The target was a GCN5 family acetyltransferase from Janthinobacterium sp. 1_2014MBL_MicDiv: MKNITVEYRHNFPLDPVDVVRVFDQSGIKRPTDNLPRIARMFAAPCLLLSAWVDNELVGLSRSLTDYAYCCYLSDLAVNRQYQGLGIGKELVKRTQAIIGDEVSLILLAAPDAMSYYPTLDFELAGNAYVVRRKR

The starting design was a 93-residue minibinder: MKEVKEKIKELKKLLKKLKKAKSDEEFKKIKDEMMPIFKEALELIKDIDSYFVEQFKQLFEYVKKRKNLTRYGVIPMFKNWIELLEMVVKRQE

Predicted structure:
């Protein structure tokens, strides 16, 4: 596909049904069968970037940050039909531009994305610890 | 900007009621009461050269075209509209 124009929006509010659709279309594993839970996730204060083609949501990044020290990139999702166009890279680039040089950008990669994030200049952190959610 | 400030106050009161609506019918009634107030606010600010006005317009056109917004979508969108109106007022002062 050529001549596709991608528009990016900063903190543009999303209907959680559209978020669920993009999550499912991207293959990211989120509780998309629980719309109220998705709504709660996106109602919390966050840095939300979205990508649009012909006024349709095709990708998003949702980060939790204090704009002073740390930023956790919780969701990075791009519709599979639009992957390979640099949308994920651009969402990360815009996140970095907004949070600035004083803020660490941190994420936990899904197993099948472990090779993707080094291509975006992420370093592997060997000192991360997690207590897994039970559901 | 005084008229816009008055609409912001009214919209904030209605948004609190909208969040607490106990039925789909009550939710729709309050939503339908708020929509003309947002439209009137847009008419008051539409010619101001401001990034926030352009964001308000963008969201307005999106909401207008979107047939099946859920209550989970309406609430953050209306909240964002109110915030944009506040930013327009602040910049004009």
């Amino acid at each position: 596909m050529k001549n596709i124009t991608v528009e990016y929006r900063h903190n543009f509010p999303l209907d959680p049904v559209d978020v669920v659709r993009v999550f499912d279309q991207s293959g990211i594993k989120r509780p998309t069968d629980n719309l109220p839970r998705i709504a709660r996730m996106f109602a919390a204060p966050c840095l939300l970037l979205s990508a649009w083609v012909d006024n349709e949501l095709v990708g998003l990044s949702r980060s939790l940050t204090d704009y002073a020290y740390c930023c956790y990139l919780s969701d990075l999702a791009v519709n599979r039909q639009y992957q390979g166009l640099g949308i994920g890279k651009e969402l990360v680039k815009r996140t970095q531009a907004i949070i600035g040089d004083e803020v660490s950008l941190i994420l936990l990669a899904a197993p099948d994305a472990m090779s993707y994030y080094p291509t975006l200049d992420f370093e592997l952190a060997g000192n991360a610890y997690v207590v897994r959610r039970k559901r | 900007m005084k008229e816009v400030k008055e609409k912001i106050k009214e919209l904030k009161k209605l948004l609190k009621k909208l969040k607490k609506a106990k039925s789909d019918e009550e939710f729709k009634k309050i939503k339908d009461e708020m929509m003309p107030i947002f439209k009137e606010a847009l008419e008051l600010i539409k010619d101001i050269d401001s990034y926030f006005v352009e964001q308000f317009k963008q969201l307005f056109e999106y909401v207008k075209k979107r047939k099946n917004l859920t209550r989970y979508g309406v609430i953050p969108m209306f909240k964002n509209w109110i915030e944009l109106l506040e930013m327009v007022v602040k910049r004009q002062e």

The site centred on the target's loop from Asn11 to Asp15, flanked by strand residues such as His10 and Trp52 and helical residues such as Pro16, Asp18 and Ala39. The binder faced it with helices 3 and 4 and the loop between them. All structures and binding effects described here were computed, not measured. Each trial made one replacement in the working design, the best so far, and only improvements were carried forward.

## Trial 1: Thr70

Predicted binding, given alanine in place of the binder's Thr70, dropped sharply. This loop threonine had hydrogen-bonded to the target's Asp15 through both backbone and side chain, and rested against Asp15 and Val17. The variant could not be placed reliably, suggesting that the hydroxyl helped anchor the loop.

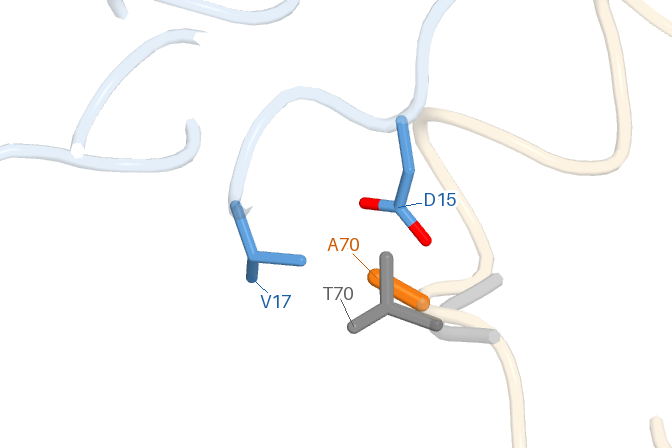
Alanine (orange) in place of Thr70 (gray), overlaid on the earlier pose, with target Asp15 and Val17 (blue). Dashes in these pictures mark polar contacts in a single prediction; the text follows the consensus of the predictions, so the two can differ.

## Trial 2: Tyr72

The computed verdict on arginine in place of Tyr72 was greatly reduced binding. From helix 4, the tyrosine had covered the target's Pro16, Leu35, Pro36 and Ala39. No dependable complex emerged with arginine, probably because a flexible, charged side chain suited this nonpolar patch poorly.

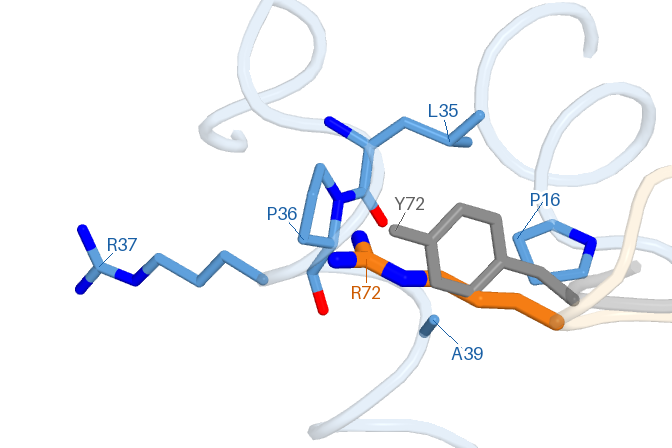
Arginine in place of Tyr72, overlaid near target Pro16, Leu35, Pro36, Arg37 and Ala39.

## Trial 3: Pro76

With isoleucine in place of Pro76, the binder's modelled hold became tighter. The proline, in helix 4, had only grazed the target's Pro13 and Leu14, whereas isoleucine settled against Pro16. Better hydrophobic contact may have helped, as may removing a proline from a helix. Ile76 joined the working design.

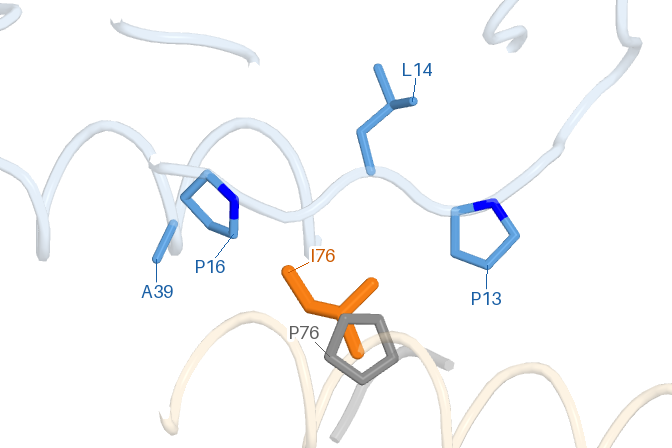
Isoleucine in place of Pro76, with target Pro13, Leu14, Pro16 and Ala39.

## Trial 4: Leu59

Valine in place of Leu59 made a stronger predicted binder than the working design. Both side chains reached from helix 3 to the target's Phe12 and Pro13, while the binder's Met77 lost contact with the target's Asp15. The contacts did not explain the gain, though the smaller side chain perhaps fitted more easily. Val59 was kept alongside Ile76.

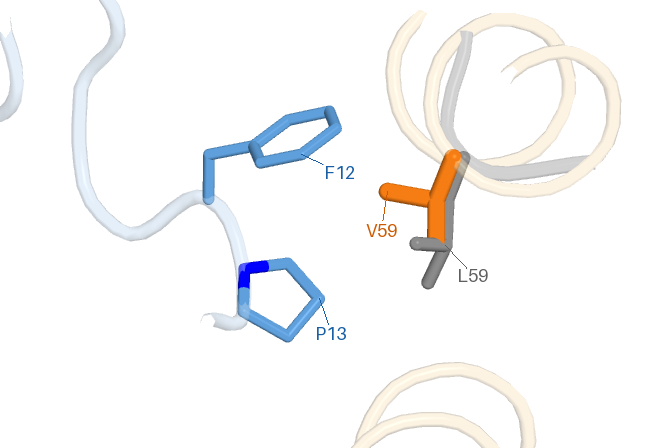
Valine in place of Leu59, with target Phe12 and Pro13.

## Trial 5: Gln55

Given alanine in place of Gln55, expected binding fell steeply. This helix 3 glutamine had hydrogen-bonded to the backbone of the target's His10. A methyl group cannot supply that bond, which may be why the binder's placement became uncertain.

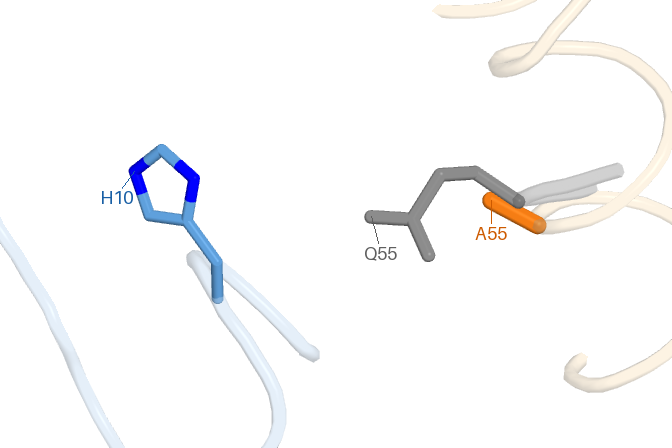
Alanine in place of Gln55, overlaid near target His10.

## Trial 6: Val59

For glutamate in place of Val59, the prediction was much weaker binding. Valine's contact with the target's Phe12 and Pro13 gave way to an uncertain arrangement. Burying a carboxylate against those nonpolar rings was probably costly.

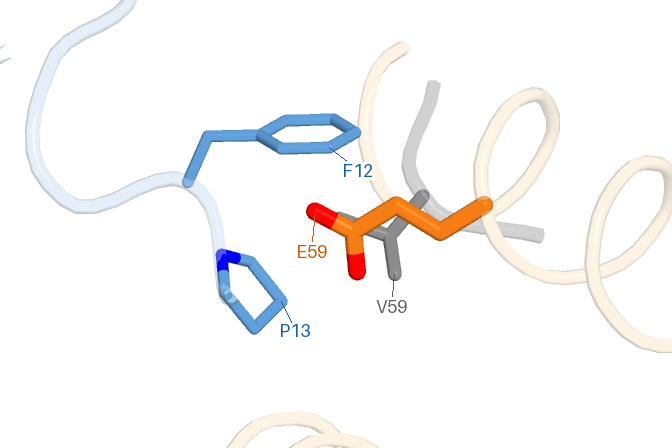
Glutamate in place of Val59, overlaid near target Phe12 and Pro13.

## Trial 7: Asn80

Phenylalanine in place of Asn80 loosened the computed hold. Old and new side chains alike leaned from helix 4 onto the target's Pro13. The larger ring gained no new partner, but the contacts left the decline unexplained.

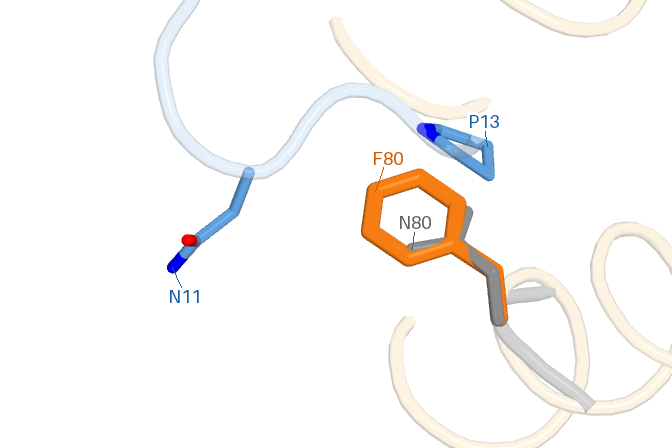
Phenylalanine in place of Asn80, with target Asn11 and Pro13.

## Trial 8: Tyr72

The variant with lysine in place of Tyr72 was predicted to be a far weaker binder. It lacked the ring that had spanned the target's Pro16, Leu35, Pro36 and Ala39, and found no convincing position. As with arginine, a positive charge seemed a poor substitute for a broad aromatic face.

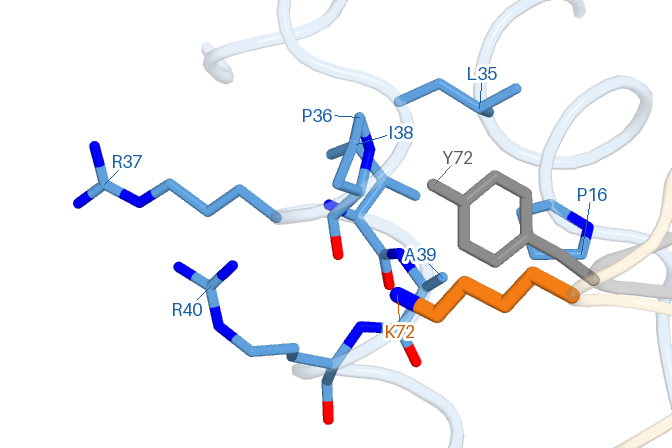
Lysine in place of Tyr72, overlaid near target Pro16 and Leu35 through Arg40.

## Trial 9: Val59

Modelled binding dropped greatly with arginine in place of Val59. Arginine still met the target's Phe12 and Pro13, and added hydrogen bonds to the backbone of His10 and Asn11. However, the binder's Gln55, Ile76 and Met77 lost their respective contacts with the target's His10, Pro16 and Leu14. Accommodating the long side chain apparently cost more elsewhere than its new bonds repaid.

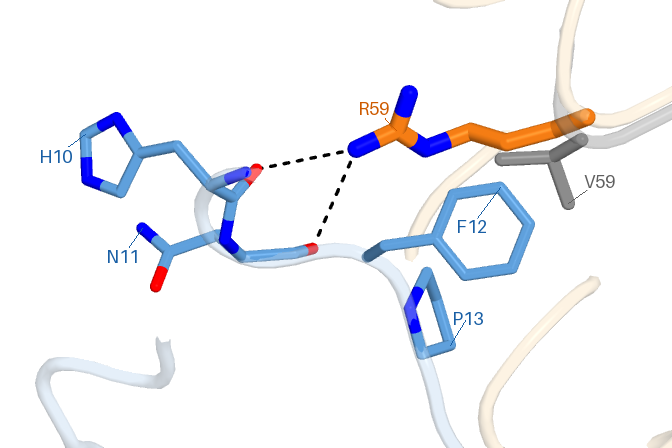
Arginine in place of Val59, with target His10, Asn11, Phe12 and Pro13.

## Trial 10: Tyr62

The verdict on methionine in place of Tyr62 was a large loss of predicted binding. This helix 3 tyrosine had lain against the target's Phe12 and Trp52 while hydrogen-bonding to Asp18. Methionine, hydrophobic but lacking both ring and hydroxyl, yielded no trustworthy complex.

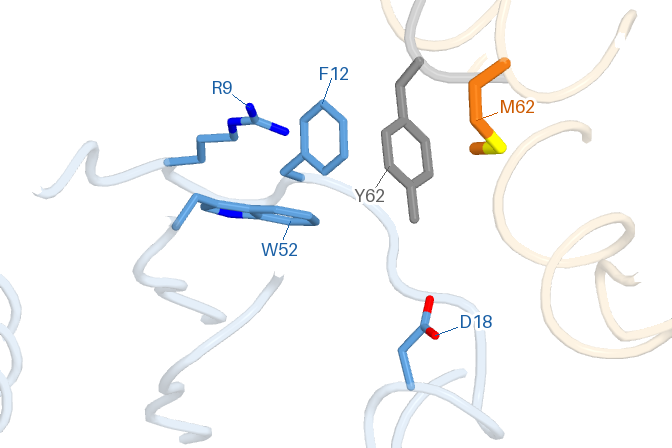
Methionine in place of Tyr62, overlaid near target Arg9, Phe12, Asp18 and Trp52.

## Trial 11: Arg66

Asparagine in place of Arg66 left the expected hold far looser. Arginine had formed a salt bridge from the binder's loop to the target's Asp18. With the shorter, neutral asparagine, the binding geometry was unresolved, plausibly for want of that bridge.

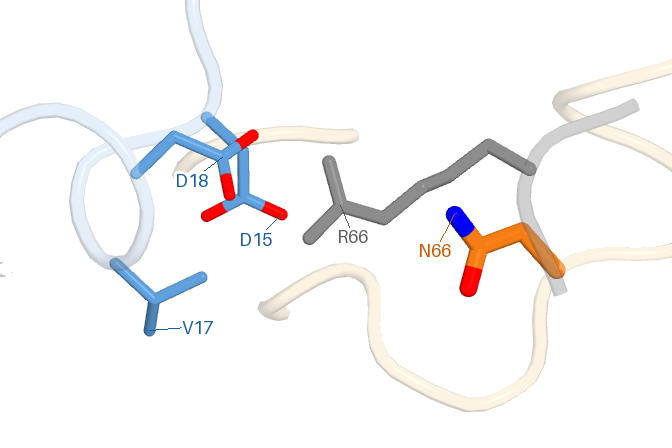
Asparagine in place of Arg66, overlaid near target Asp15, Val17 and Asp18.

## Trial 12: Tyr62

Valine in place of Tyr62 produced a much poorer predicted binder. No reliable placement emerged. Valine could not hydrogen-bond to the target's Asp18 as tyrosine had, and was probably too short to span Phe12 and Trp52. Hydrophobicity alone again seemed insufficient.

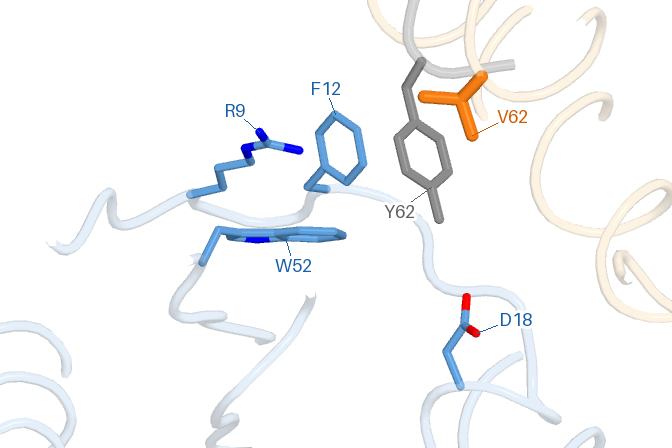
Valine in place of Tyr62, overlaid near target Arg9, Phe12, Asp18 and Trp52.

## Trial 13: Gly73

Computed binding, given tyrosine in place of Gly73, fell a long way. The glycine, in helix 4, had merely brushed the target's Asp15 and Pro16, yet the variant had no well-defined position. Having no side chain may have let the helix approach closely.

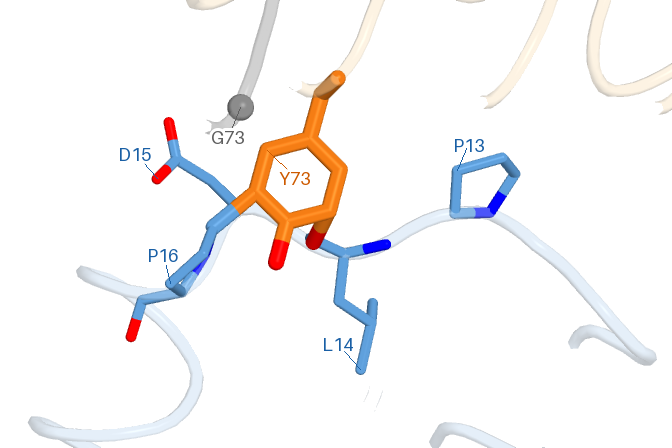
Tyrosine in place of Gly73, with target Pro13, Leu14, Asp15 and Pro16.

## Trial 14: Arg66

The prediction for histidine in place of Arg66 was severely reduced binding. Shorter than arginine and mostly uncharged at neutral pH, histidine was unlikely to preserve the salt bridge to the target's Asp18, and the complex was left in doubt.

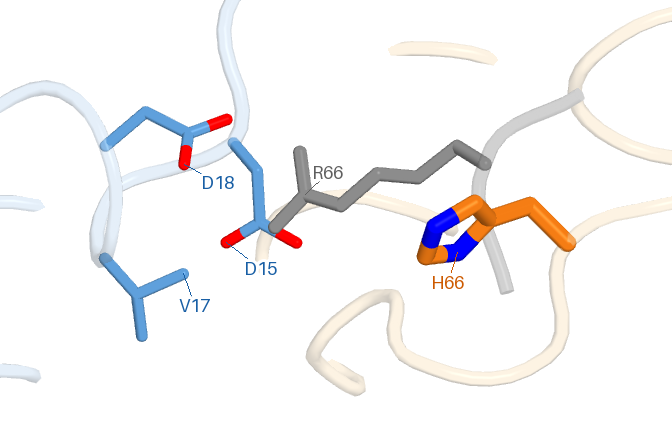
Histidine in place of Arg66, overlaid near target Asp15, Val17 and Asp18.

## Trial 15: Asn80

With leucine in place of Asn80, the modelled hold became much looser. Asparagine had rested on the target's Pro13, while the variant could not be positioned with any certainty. Together with phenylalanine, this suggested that larger nonpolar groups were unwelcome here, for reasons the contacts did not reveal.

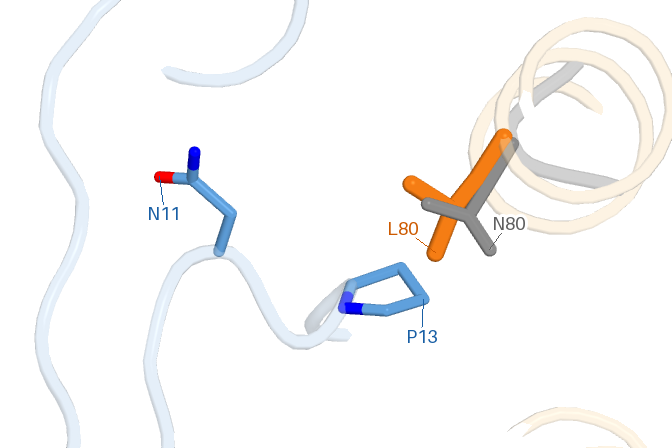
Leucine in place of Asn80, overlaid near target Asn11 and Pro13.

## Trial 16: Gly73

Leucine in place of Gly73 was expected to make a far weaker binder. Glycine's light contact with the target's Asp15 and Pro16 gave way to an unreliable placement. Like tyrosine, leucine probably crowded a narrow gap.

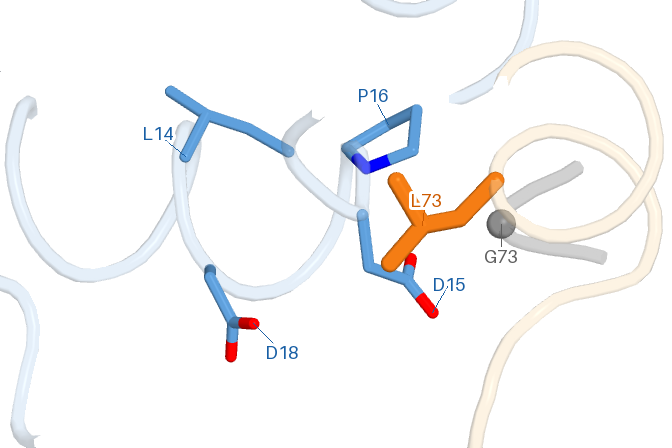
Leucine in place of Gly73, overlaid near target Leu14, Asp15, Pro16 and Asp18.

## Trial 17: Lys79

Predicted binding stayed about level with leucine in place of Lys79. Either side chain, on helix 4, only skimmed the target's Ala43. The binder's Ile76 gained contact with that alanine, but without evident benefit, so Lys79 was retained.

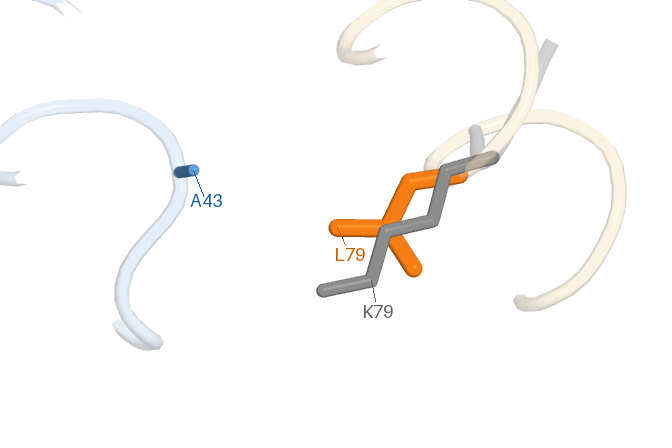
Leucine in place of Lys79, with target Ala43.

## What the predictions favored

The best design carried isoleucine in place of Pro76 and valine in place of Leu59. It had a confidently modelled interface and was predicted to bind far better than the starting design: MKEVKEKIKELKKLLKKLKKAKSDEEFKKIKDEMMPIFKEALELIKDIDSYFVEQFKQVFEYVKKRKNLTRYGVIIMFKNWIELLEMVVKRQE

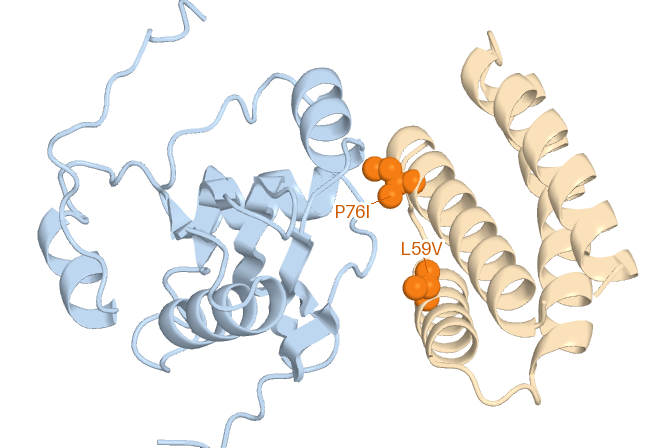
The final complex, with the target pale blue, the binder pale orange, and the side chains of Val59 and Ile76 as orange spheres.

The predictions favored aromatic and aliphatic side chains over the target's nonpolar surfaces. The binder's Tyr62 served Phe12 and Trp52, and its Tyr72 served Pro16, Leu35, Pro36 and Ala39. A compact valine at binder position 59 and an isoleucine at 76 suited the target's Phe12, Pro13 and Pro16. Around these, the preferred polar anchors were Gln55 for the target's His10 backbone, Thr70 for its Asp15, and the long, positive Arg66 for its Asp18.

The predictions argued against charge at binder positions 59 and 72, loss of the tyrosine at 62, shortened polar anchors, bulk in place of Gly73, and large hydrophobic groups in place of Asn80. They favored judging each new contact by its effect on the whole interface.